User: The target is the bacterial serine/threonine phosphatase stp: MHLSQALTHRGTVREINEDAMLELPHIGIWVVADGMGGHAAGDVASQLVIDNIQQAVDGLSPELISVDILKLALQNSNTQLQQMSQTDFEGKVAGSTVVVLWLFQGDYHLLWVGDSRIYLLRQQKMTMITKDHSQVNDMVDEGLLAAEDAESHPLANVITRAVGVDSQLDIDYRTGKVVEGDTFLLCSDGLNKELSDTEIEATINSGNIIDSGLALLHASLVRNARDNVTCILVKNTQVTSGLSSKDISESNDDFDKTIPVFI
The starting binder is a nanobody: QVQLQESGGGLVQAGGSLRLSCAASGSTSSILSMGWYRQAPGKQRELVAAINSGGSTIYANSVKGRFTISRDNAANTVYLQMNSLKPEDTAVYYCNVLIYNSSGEIDDYWGQGTQVTVSS

In silico complex, binder last:
């Protein structure tokens, strides 16, 4: 079982928290969803995304879970939100970002829509391993904007994809190998609006995931977190997995470096 | 659901010491963090120190080595020992408690504030 610490806070300005999160450490799945829409439609949207993912994997053994099942859950969420726009929200849009981390048999699998993020911290170096679906990133990809100018651009906060907004949902996917000691951070943009990547990296490097999560939240509150703040820290404590006759190697297992997720 | 009772503020000369305390009562079984923020006139509120339920501590750089936060878990009480006080430490100090609510979200609770004044 992986160790994780999940924190969500309304922030100091917003009256409601439209972020949602899911921790399923026993099957290696974590999710952050950032809801959007008026009159609490975003709260409904983010929660629906979470509920559909949870329902899609509920009762499955880990070997039966797949990227396709997770993608289908997101596609169903997109369809349901569009239907609810007509029936429950009088044609107004209800949408949500999503980031999904799935750790299975030594691999990480990421699915995402929008500008919520997943970072990997490996050997004390943090790298963003998702790419925001934002207007500025589209402009950079098309050669219309230099990459170093993207964060300061007036349109930097405009997203180009969300669950529930368009009839076609393009879900980005990435996979890679997990190394013992890897730490993943899933977050909504309320965190990275207040803290730079350098500050986040330094905070995670300074302690275990429980202390680091608290420090990130305190730092956000101190800066008058104008948006909902959500983060999940995930520490990979699994040692060599998926051994086969082709891949047999001795690993040096050290399981004692992590603190339990819950108080 | 959580009530906070602060004490220990006051007027002190530079170089002196004060000890703040904050007792939490009510639904305290899910406390994640207890600590202190401060706000000087015309400035934004800042974290001074926090201690989590496992005993790990966070300090602002401006107070490291001079302030010590500690917690009595049985009494749900947090203490801030403030030594070598400077006029720059003059502020209203607020007790802060972070707690998991029944939905698994974080709620924050704040004390009424206690004035600390350090004269030069």
């Amino acid at each position: 079982m992986h160790l994780s610490q999940a924190l969500t806070h309304r922030g100091t300005v917003r009256e409601i928290n439209e972020d949602a999160m899911l921790e399923l450490p026993h099957i290696g799945i974590w999710v952050v969803a950032d809801g959007m829409g008026g009159h609490a439609a975003g709260d409904v949207a983010s929660q629906l995304v979470i509920d559909n993912i949870q329902q899609a994997v509920d009762g499955l053994s880990p070997e039966l879970i797949s990227v396709d099942i997770l993608k289908l859950a997101l596609q169903n969420s997109n369809t349901q939100l569009q239907q609810m726009s007509q029936t429950d929200f009088e044609g107004k849009v209800a949408g949500s970002t999503v980031v999904v981390l799935w750790l299975f048999q030594g691999d990480y699998h990421l699915l995402w829509v929008g500008d919520s993020r997943i970072y990997l911290l490996r050997q004390q170096k943090m790298t963003m391993i998702t790419k925001d679906h934002s207007q500025v990133n589209d402009m950079v990809d098309e050669g219309l904007l230099a990459a170093e100018d993207a964060e300061s651009h007036p349109l930097a906060n405009v997203i180009t994809r969300a669950v529930g907004v368009d009839s076609q949902l393009d879900i980005d996917y990435r996979t890679g190998k997990v190394v013992e000691g890897d730490t993943f951070l899933l977050c909504s943009d309320g965190l990275n609006k207040e803290l730079s990547d350098t500050e986040i990296e330094a905070t995670i490097n300074s302690g275990n995931i429980i202390d680091s999560g608290l420090a990130l939240l305190h730092a956000s509150l101190v800066r008058n977190a104008r948006d909902n703040v959500t983060c999940i820290l995930v520490k990979n404590t699994q040692v060599t997995s998926g051994l086969s006759s082709k891949d047999i190697s001795e690993s040096n297992d050290d399981f004692d470096k992590t603190i339990p997720v819950f108080i | 659901q959580v009530q906070l009772q602060e004490s220990g503020g006051g007027l002190v000369q530079a170089g002196g010491s004060l000890r703040l305390s904050c007792a939490a009562s009510g639904s305290t079984s899910s406390i994640l963090s207890m600590g202190w923020y401060r706000q000087a006139p015309g400035k934004q509120r800042e974290l001074v120190a926090a201690i989590n339920s496992g005993g790990s501590t966070i300090y602002a750089n401006s107070v490291k080595g001079r302030f010590t936060i500690s917690r009595d878990n049985a009494a749900n009480t947090v203490y801030l020992q403030m030594n070598s006080l400077k006029p720059e430490d003059t502020a209203v100090y607020y007790c802060n408690v972070l707690i998991y609510n029944s939905s698994g979200e974080i709620d924050d609770y704040w004390g009424q504030g206690t004035q600390v004044t350090v004269s030069s």
The structures and binding effects discussed here are all computed; none has been measured.

Trial 1 is I58R. Counting residues sequentially along each chain, Ile58 sits in the binder's CDR2. What does it touch, and what does Arg do there?

Reply: Ile58 packs against the target's Ala215, a small residue on a helix. The change is predicted to be severely damaging, and the starting design stays as the reference. With Arg58, the model no longer places the binder reliably, so there are no new contacts to read. A likely reason is that a long, charged side chain suits this apolar spot poorly.

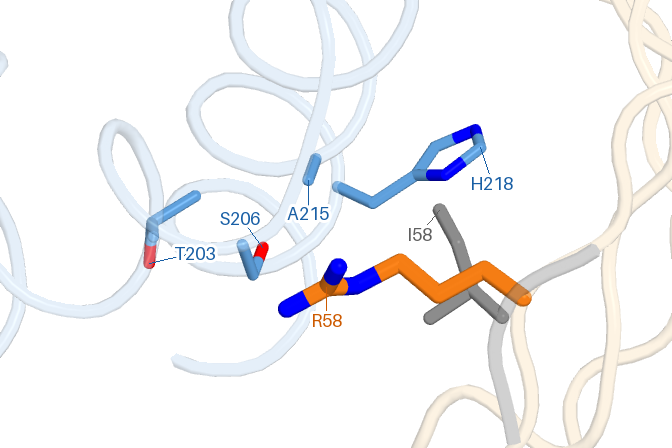
I58R, with the old side chain in gray, the new one in orange and target residues, including Ala215 and His218, in blue. These views use one predicted model apiece and draw its polar contacts as dashes; some don't hold up in repeat predictions, and the text doesn't count them.

User: Trial 2 is I106V, in CDR3. What is Ile106 doing before the change?

Reply: Its side chain lies against the target's Leu7, His9 and Leu217, while its backbone hydrogen-bonds with the backbone of Thr8. Shortening it to Val brings a large predicted gain, so I106V enters the reference. Val106 keeps all of those contacts and also packs against Thr8. Val is slightly smaller and just as apolar, which may let it fit more snugly, but contacts this similar don't explain the size of the gain.

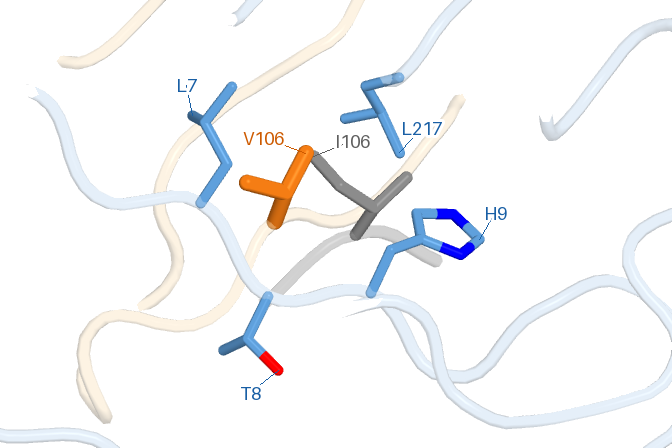
I106V beside the target's Leu7, Thr8, His9 and Leu217.

User: Trial 3 is Y100R, also in CDR3. That swaps an aromatic ring for a positive charge. What is at stake?

Reply: Tyr100 makes a side-chain hydrogen bond to the backbone of the target's Ala6 and packs against Leu7. Predicted affinity increases with Arg, by a clear margin, and the reference now carries Arg100. The new side chain keeps the hydrogen bond to Ala6's backbone but gives up the packing on Leu7. The listed contacts therefore show what is preserved, not why the change helps.

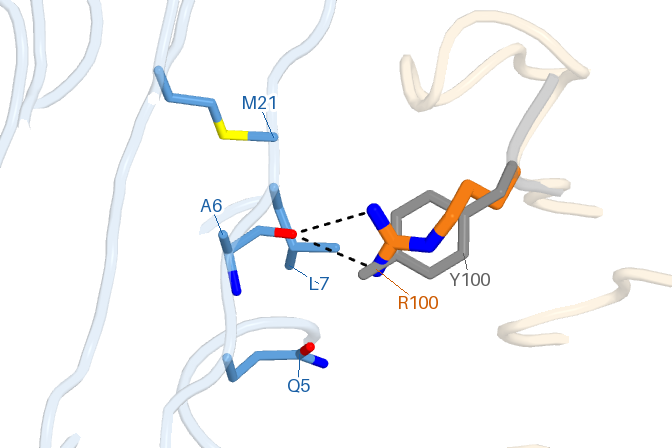
Y100R near the target's Gln5, Ala6 and Leu7.

User: Trial 4 makes two changes in CDR2, N52T and I58L. What do the old residues contribute?

Reply: Asn52 hydrogen-bonds to the target's Asp211 and packs against Leu214; Ile58 still rests on Ala215. Together the two changes are predicted to be advantageous, a plain gain, and both are carried forward. Thr52 keeps the hydrogen bond and packs against both Asp211 and Leu214. Leu58 reaches further than Ile58 did, touching Ala215, His218, Ile259 and Val261, and the binder's Ser56 now packs against Asp211. The wider apolar contact at 58 probably helps, but the pair was tried together, so the gain can't be assigned to either change.

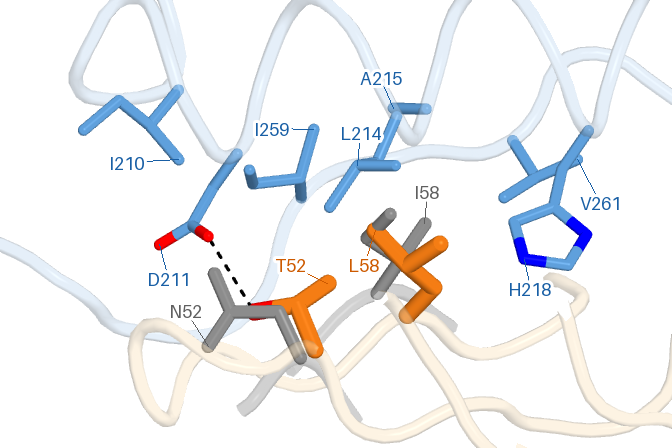
N52T and I58L, with target residues including Asp211, Leu214, Ala215 and Val261.

User: Trial 5 returns to position 100 with R100W. If Tyr could work there, could a larger aromatic?

Reply: In the current reference, Arg100 hydrogen-bonds to the target's Gln5 as well as to the backbone of Ala6. Replacing it with Trp gives a large predicted loss, so Arg100 stays. Trp100 packs against Leu7 but makes neither hydrogen bond, even though the binder's Glu105 picks up one to Asn17. The likely lesson is that polar contact matters more here than aromatic bulk: Tyr and Arg both bond to Ala6's backbone, and Trp does not.

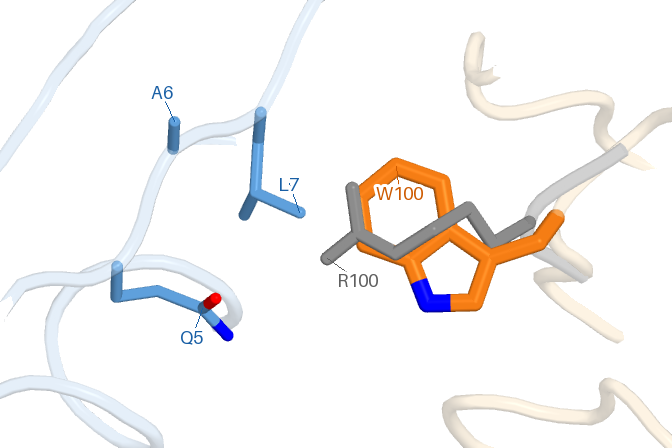
R100W beside the target's Gln5, Ala6 and Leu7.

User: Trial 6 puts Gly at two CDR2 positions, S56G and Y59G. What side-chain contact is being removed?

Reply: Ser56 hydrogen-bonds to the target's Asp211 and packs against Asp211, Lys257 and Ile259. Tyr59 has only slight contact with Thr258, Ile259 and Val261. Even so, the pair is predicted to be advantageous, again by a clear margin, and both changes join the reference. Gly56 keeps just a trace of contact with Asp211, while Gly59 forms backbone-to-backbone hydrogen bonds with Ile259 and Val261. Elsewhere in the binder, Glu46 gains packing on Ile263 and Leu58 on Leu214, though Thr57 loses a backbone hydrogen bond with Lys257. Removing Tyr59's bulk may let the two backbones pair, but this trial alone can't divide the credit.

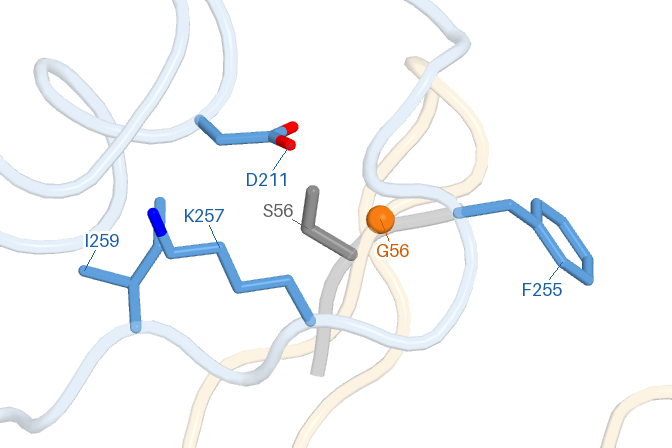
S56G near the target's Asp211, Lys257 and Ile259.

User: Trial 7 combines T57L in CDR2 with N96G in CDR3. What do Thr57 and Asn96 do in the reference?

Reply: Thr57 hydrogen-bonds to the target's Thr258 through its side chain and pairs with Ile259 through its backbone. Asn96 only grazes His218. The combination carries a large predicted loss, and the reference is unchanged. Leu57 packs against Val261 without either hydrogen bond, Gly96 has no lasting contact, and the whole binder shifts in the model. Glu46 loses Ile263, and Leu47 loses His218 and Val261. Trading a polar side chain for a bulky apolar one at 57 may contribute, but the two changes aren't separated.

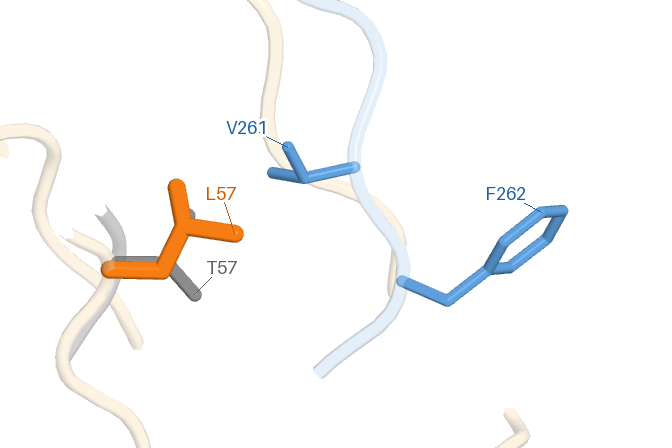
T57L near the target's Val261 and Phe262, with the old binder laid onto the new pose.

User: Trial 8 is L58I with E105N. One restores the starting residue at 58, and the other removes a negative charge in CDR3. What are they replacing?

Reply: Leu58 now touches the target's Leu214, Ala215, His218, Ile259 and Val261, and Glu105 packs against Thr8 and Asn17. The pair is predicted to be tolerated, with affinity about level, so neither change is adopted. Ile58 keeps only Leu214 and Ala215, and Gly59 loses its backbone bond with Val261. Asn105, for its part, hydrogen-bonds to Asn17. One change may be offsetting the other, but the trial can't show that.

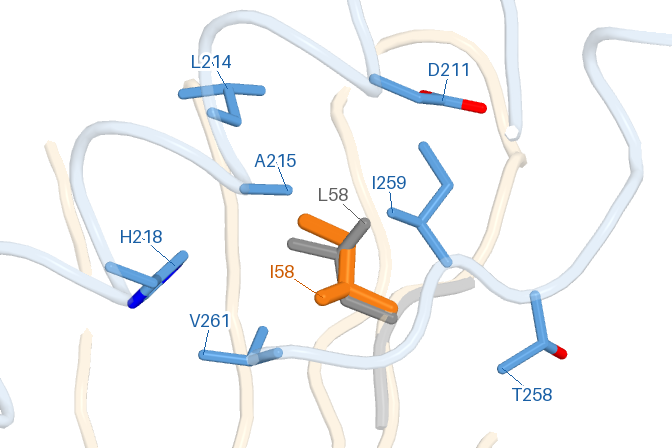
L58I with target residues including Leu214, Ala215, His218 and Val261.

User: Trial 9 is G56P, in CDR2. Gly56 has so little contact; is there anything to lose?

Reply: Gly56 just brushes the target's Asp211. Predicted affinity decreases, a plain loss, and Gly56 is kept. Pro56 actually packs against Asp211, but Leu58 loses its contact with Val261. Pro is far more rigid than Gly, so it may disturb this stretch of the loop; an added contact doesn't guarantee a gain.

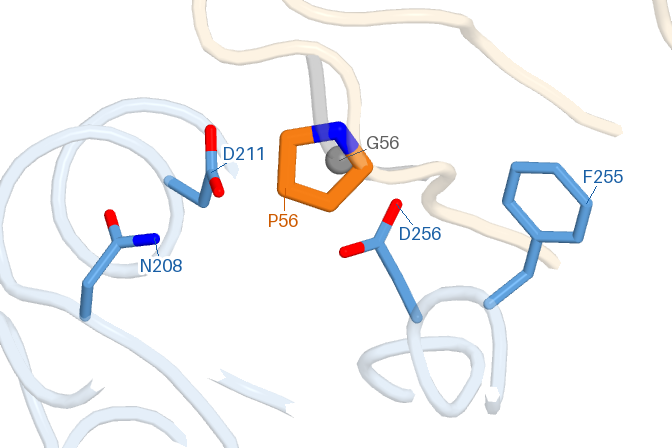
G56P near the target's Asn208, Asp211 and Asp256.

User: Trial 10 pairs S33A in CDR1 with E105H in CDR3. What does each old residue hold?

Reply: Ser33 hydrogen-bonds to the target's His218, and Glu105 packs against Thr8 and Asn17. Together the changes are predicted to be damaging, a plain loss, so both old residues stay. Ala33 has only marginal contact with His218, whereas His105 packs against the same two residues as Glu105 did. The missing hydrogen bond at 33 is a plausible cause, but His105 can't be cleared without being tried alone.

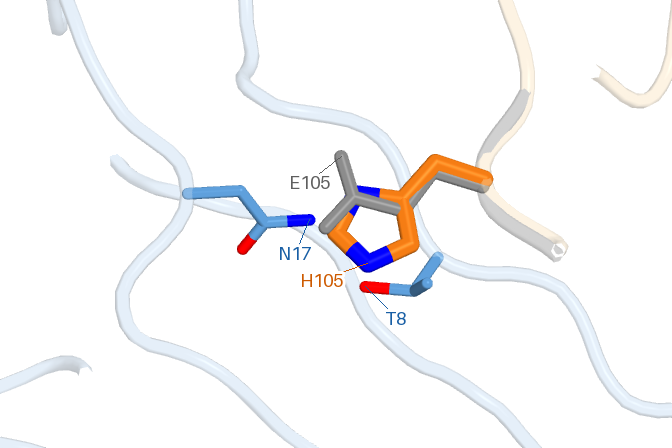
E105H beside the target's Thr8 and Asn17.

User: Trial 11 is T57V. It tests position 57 by itself, with a side chain close to Thr in size but without the hydroxyl. What happens?

Reply: Thr57 still has its side-chain hydrogen bond to the target's Thr258 and its backbone pairing with Ile259. Val is predicted to be about neutral, and the reference keeps Thr57. Val57 loses both bonds but pairs through its backbone with Ile263 and packs against it. Glu46 loses Ile263 and Leu58 loses Val261. The new apolar contact probably makes up for much of what goes missing.

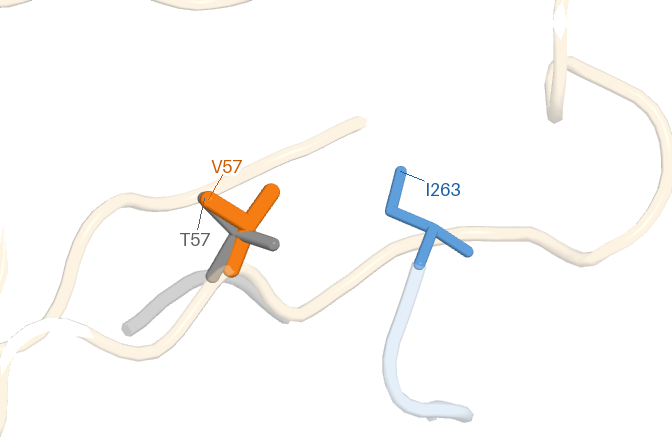
T57V near the target's Ile263, with the old binder laid onto the new pose.

User: Trial 12 is L98S, in CDR3. What does Leu98 rest on?

Reply: It packs against the target's His218. Ser is predicted to be damaging, a plain loss, and Leu98 remains. Ser98 hardly meets His218, and Leu58 again loses Val261. A small polar side chain probably can't replace the apolar surface Leu offers here.

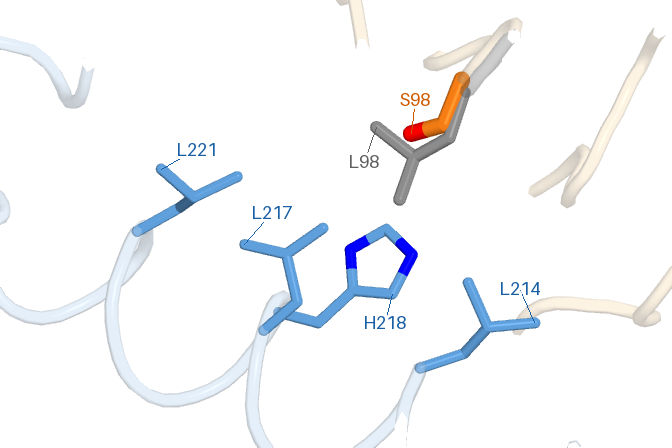
L98S with the target's Leu214, Leu217, His218 and Leu221.

User: Trial 13 is G56S, which puts the starting residue back while keeping Gly59. Does it matter?

Reply: Gly56 makes only fleeting contact with the target's Asp211. The prediction shows no real difference, so the reference keeps Gly56. Ser56 hydrogen-bonds to Asp211 and packs against it, and the binder's Gly54 adds a backbone hydrogen bond to Asp211, yet none of this yields a predicted gain. It also helps to untangle trial 6: with Ser56 restored, the design still ranks level, so most of that earlier gain probably came from Y59G.

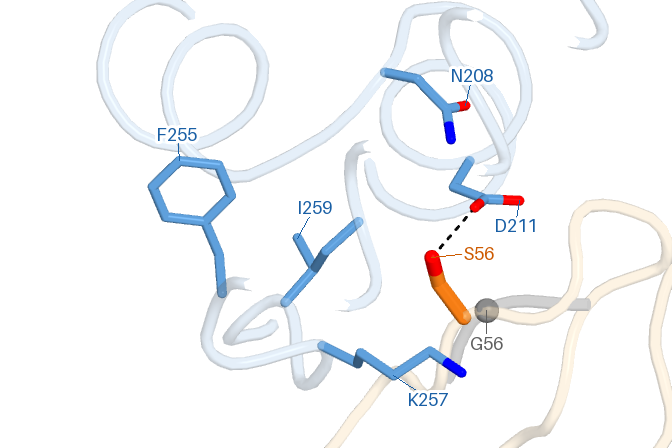
G56S near the target's Asp211, Lys257 and Ile259.

User: Trial 14 is L58G. If Gly suits position 59, does it suit its neighbor?

Reply: Leu58 has the broad contact already described, with Leu214, Ala215, His218, Ile259 and Val261 of the target. Taking the side chain away brings a plain predicted loss, and Leu58 stays. Gly58 just skims Asp256 and Ile259, and Gly59 loses its backbone bond with Val261. The likely reason is simple: without a side chain, 58 can't cover this apolar patch.

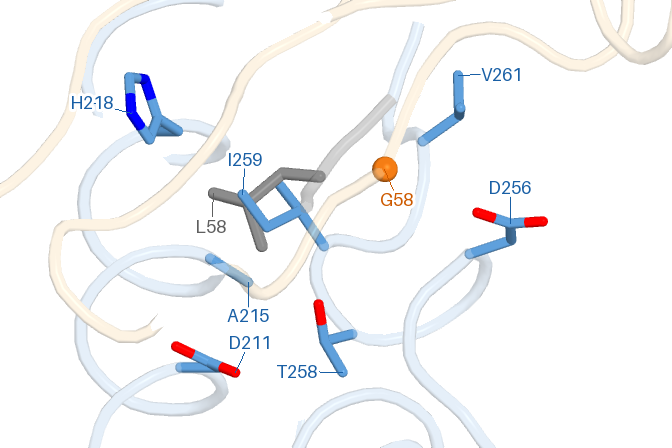
L58G with target residues including Ala215, His218, Ile259 and Val261.

User: Trial 15 is D108L, late in CDR3. What does Asp108 do?

Reply: It hydrogen-bonds to the target's His9. Leu is predicted to be severely damaging, and Asp108 is retained. The model can't settle on a trustworthy placement for this variant, so its contacts can't be interpreted. Leu has neither the charge nor the polarity to replace the bond to His9, which probably accounts for part of the loss.

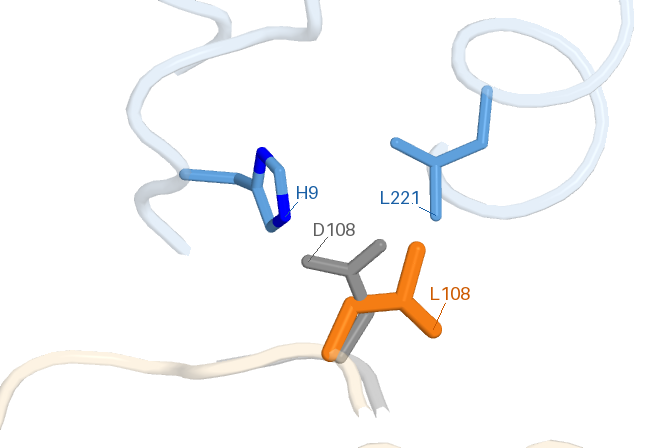
D108L near the target's His9 and Leu221, with the variant laid onto the earlier design's pose.

User: Trial 16 is G104L, also in CDR3. Does a larger side chain find anything to hold?

Reply: Gly104 lies at the edge of contact with the target's Thr8 and Met21. Leu is predicted to be tolerated, with no meaningful change, and Gly104 stays. Leu104 has the same faint contacts, so the added bulk apparently finds no new surface.

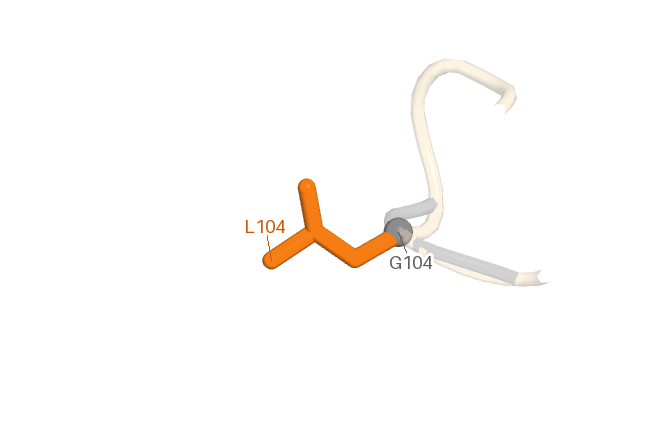
G104L, with no target residue close enough to be drawn.

User: Which design is the best overall, and what does this target want from a binder?

Reply: The best is the reference left by trial 6, with N52T, S56G, I58L, Y59G, Y100R and I106V. Its predicted gain over the starting design is large: QVQLQESGGGLVQAGGSLRLSCAASGSTSSILSMGWYRQAPGKQRELVAAITSGGGTLGANSVKGRFTISRDNAANTVYLQMNSLKPEDTAVYYCNVLIRNSSGEVDDYWGQGTQVTVSS

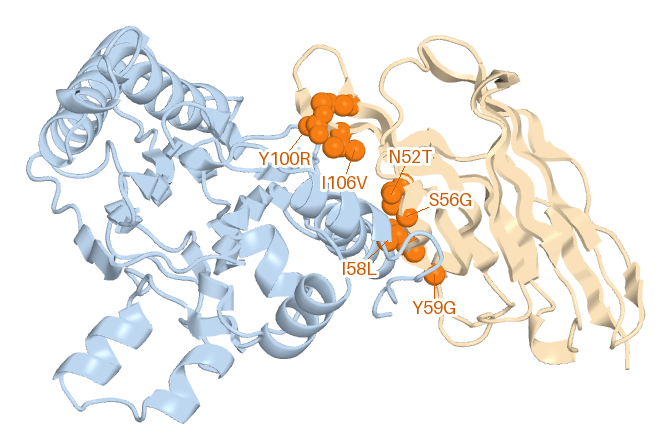
The whole final complex, with the target in pale blue, the binder in pale orange and the side chains that differ from the start as orange spheres.

The predictions favor an apolar side chain at 58, against the target's helix and its Ile259–Val261 stretch. Leu has the widest contact, Ile may serve, and Arg and Gly both lose. Leu98 should stay apolar against His218. At 106, Val is favored over Ile, for reasons the contacts leave open.

Polar groups matter at the target's Gln5–His9 strand. Position 100 favors Arg, then Tyr, with Trp far behind, and Asp108 is best kept for His9. Ser33's bond to His218 looks worth keeping, though its loss was tested only alongside E105H. Position 52 can reach Asp211 with either Asn or Thr, but neither was compared alone.

Gly59 is favored where the backbones pair. Position 56 accepts Gly or Ser but not Pro, and 57 accepts Thr or Val, while Leu57 is suspect only in company with N96G. The broader caution is to avoid charge in the apolar patch, apolar replacements for key polar contacts, and the assumption that every added contact improves predicted binding.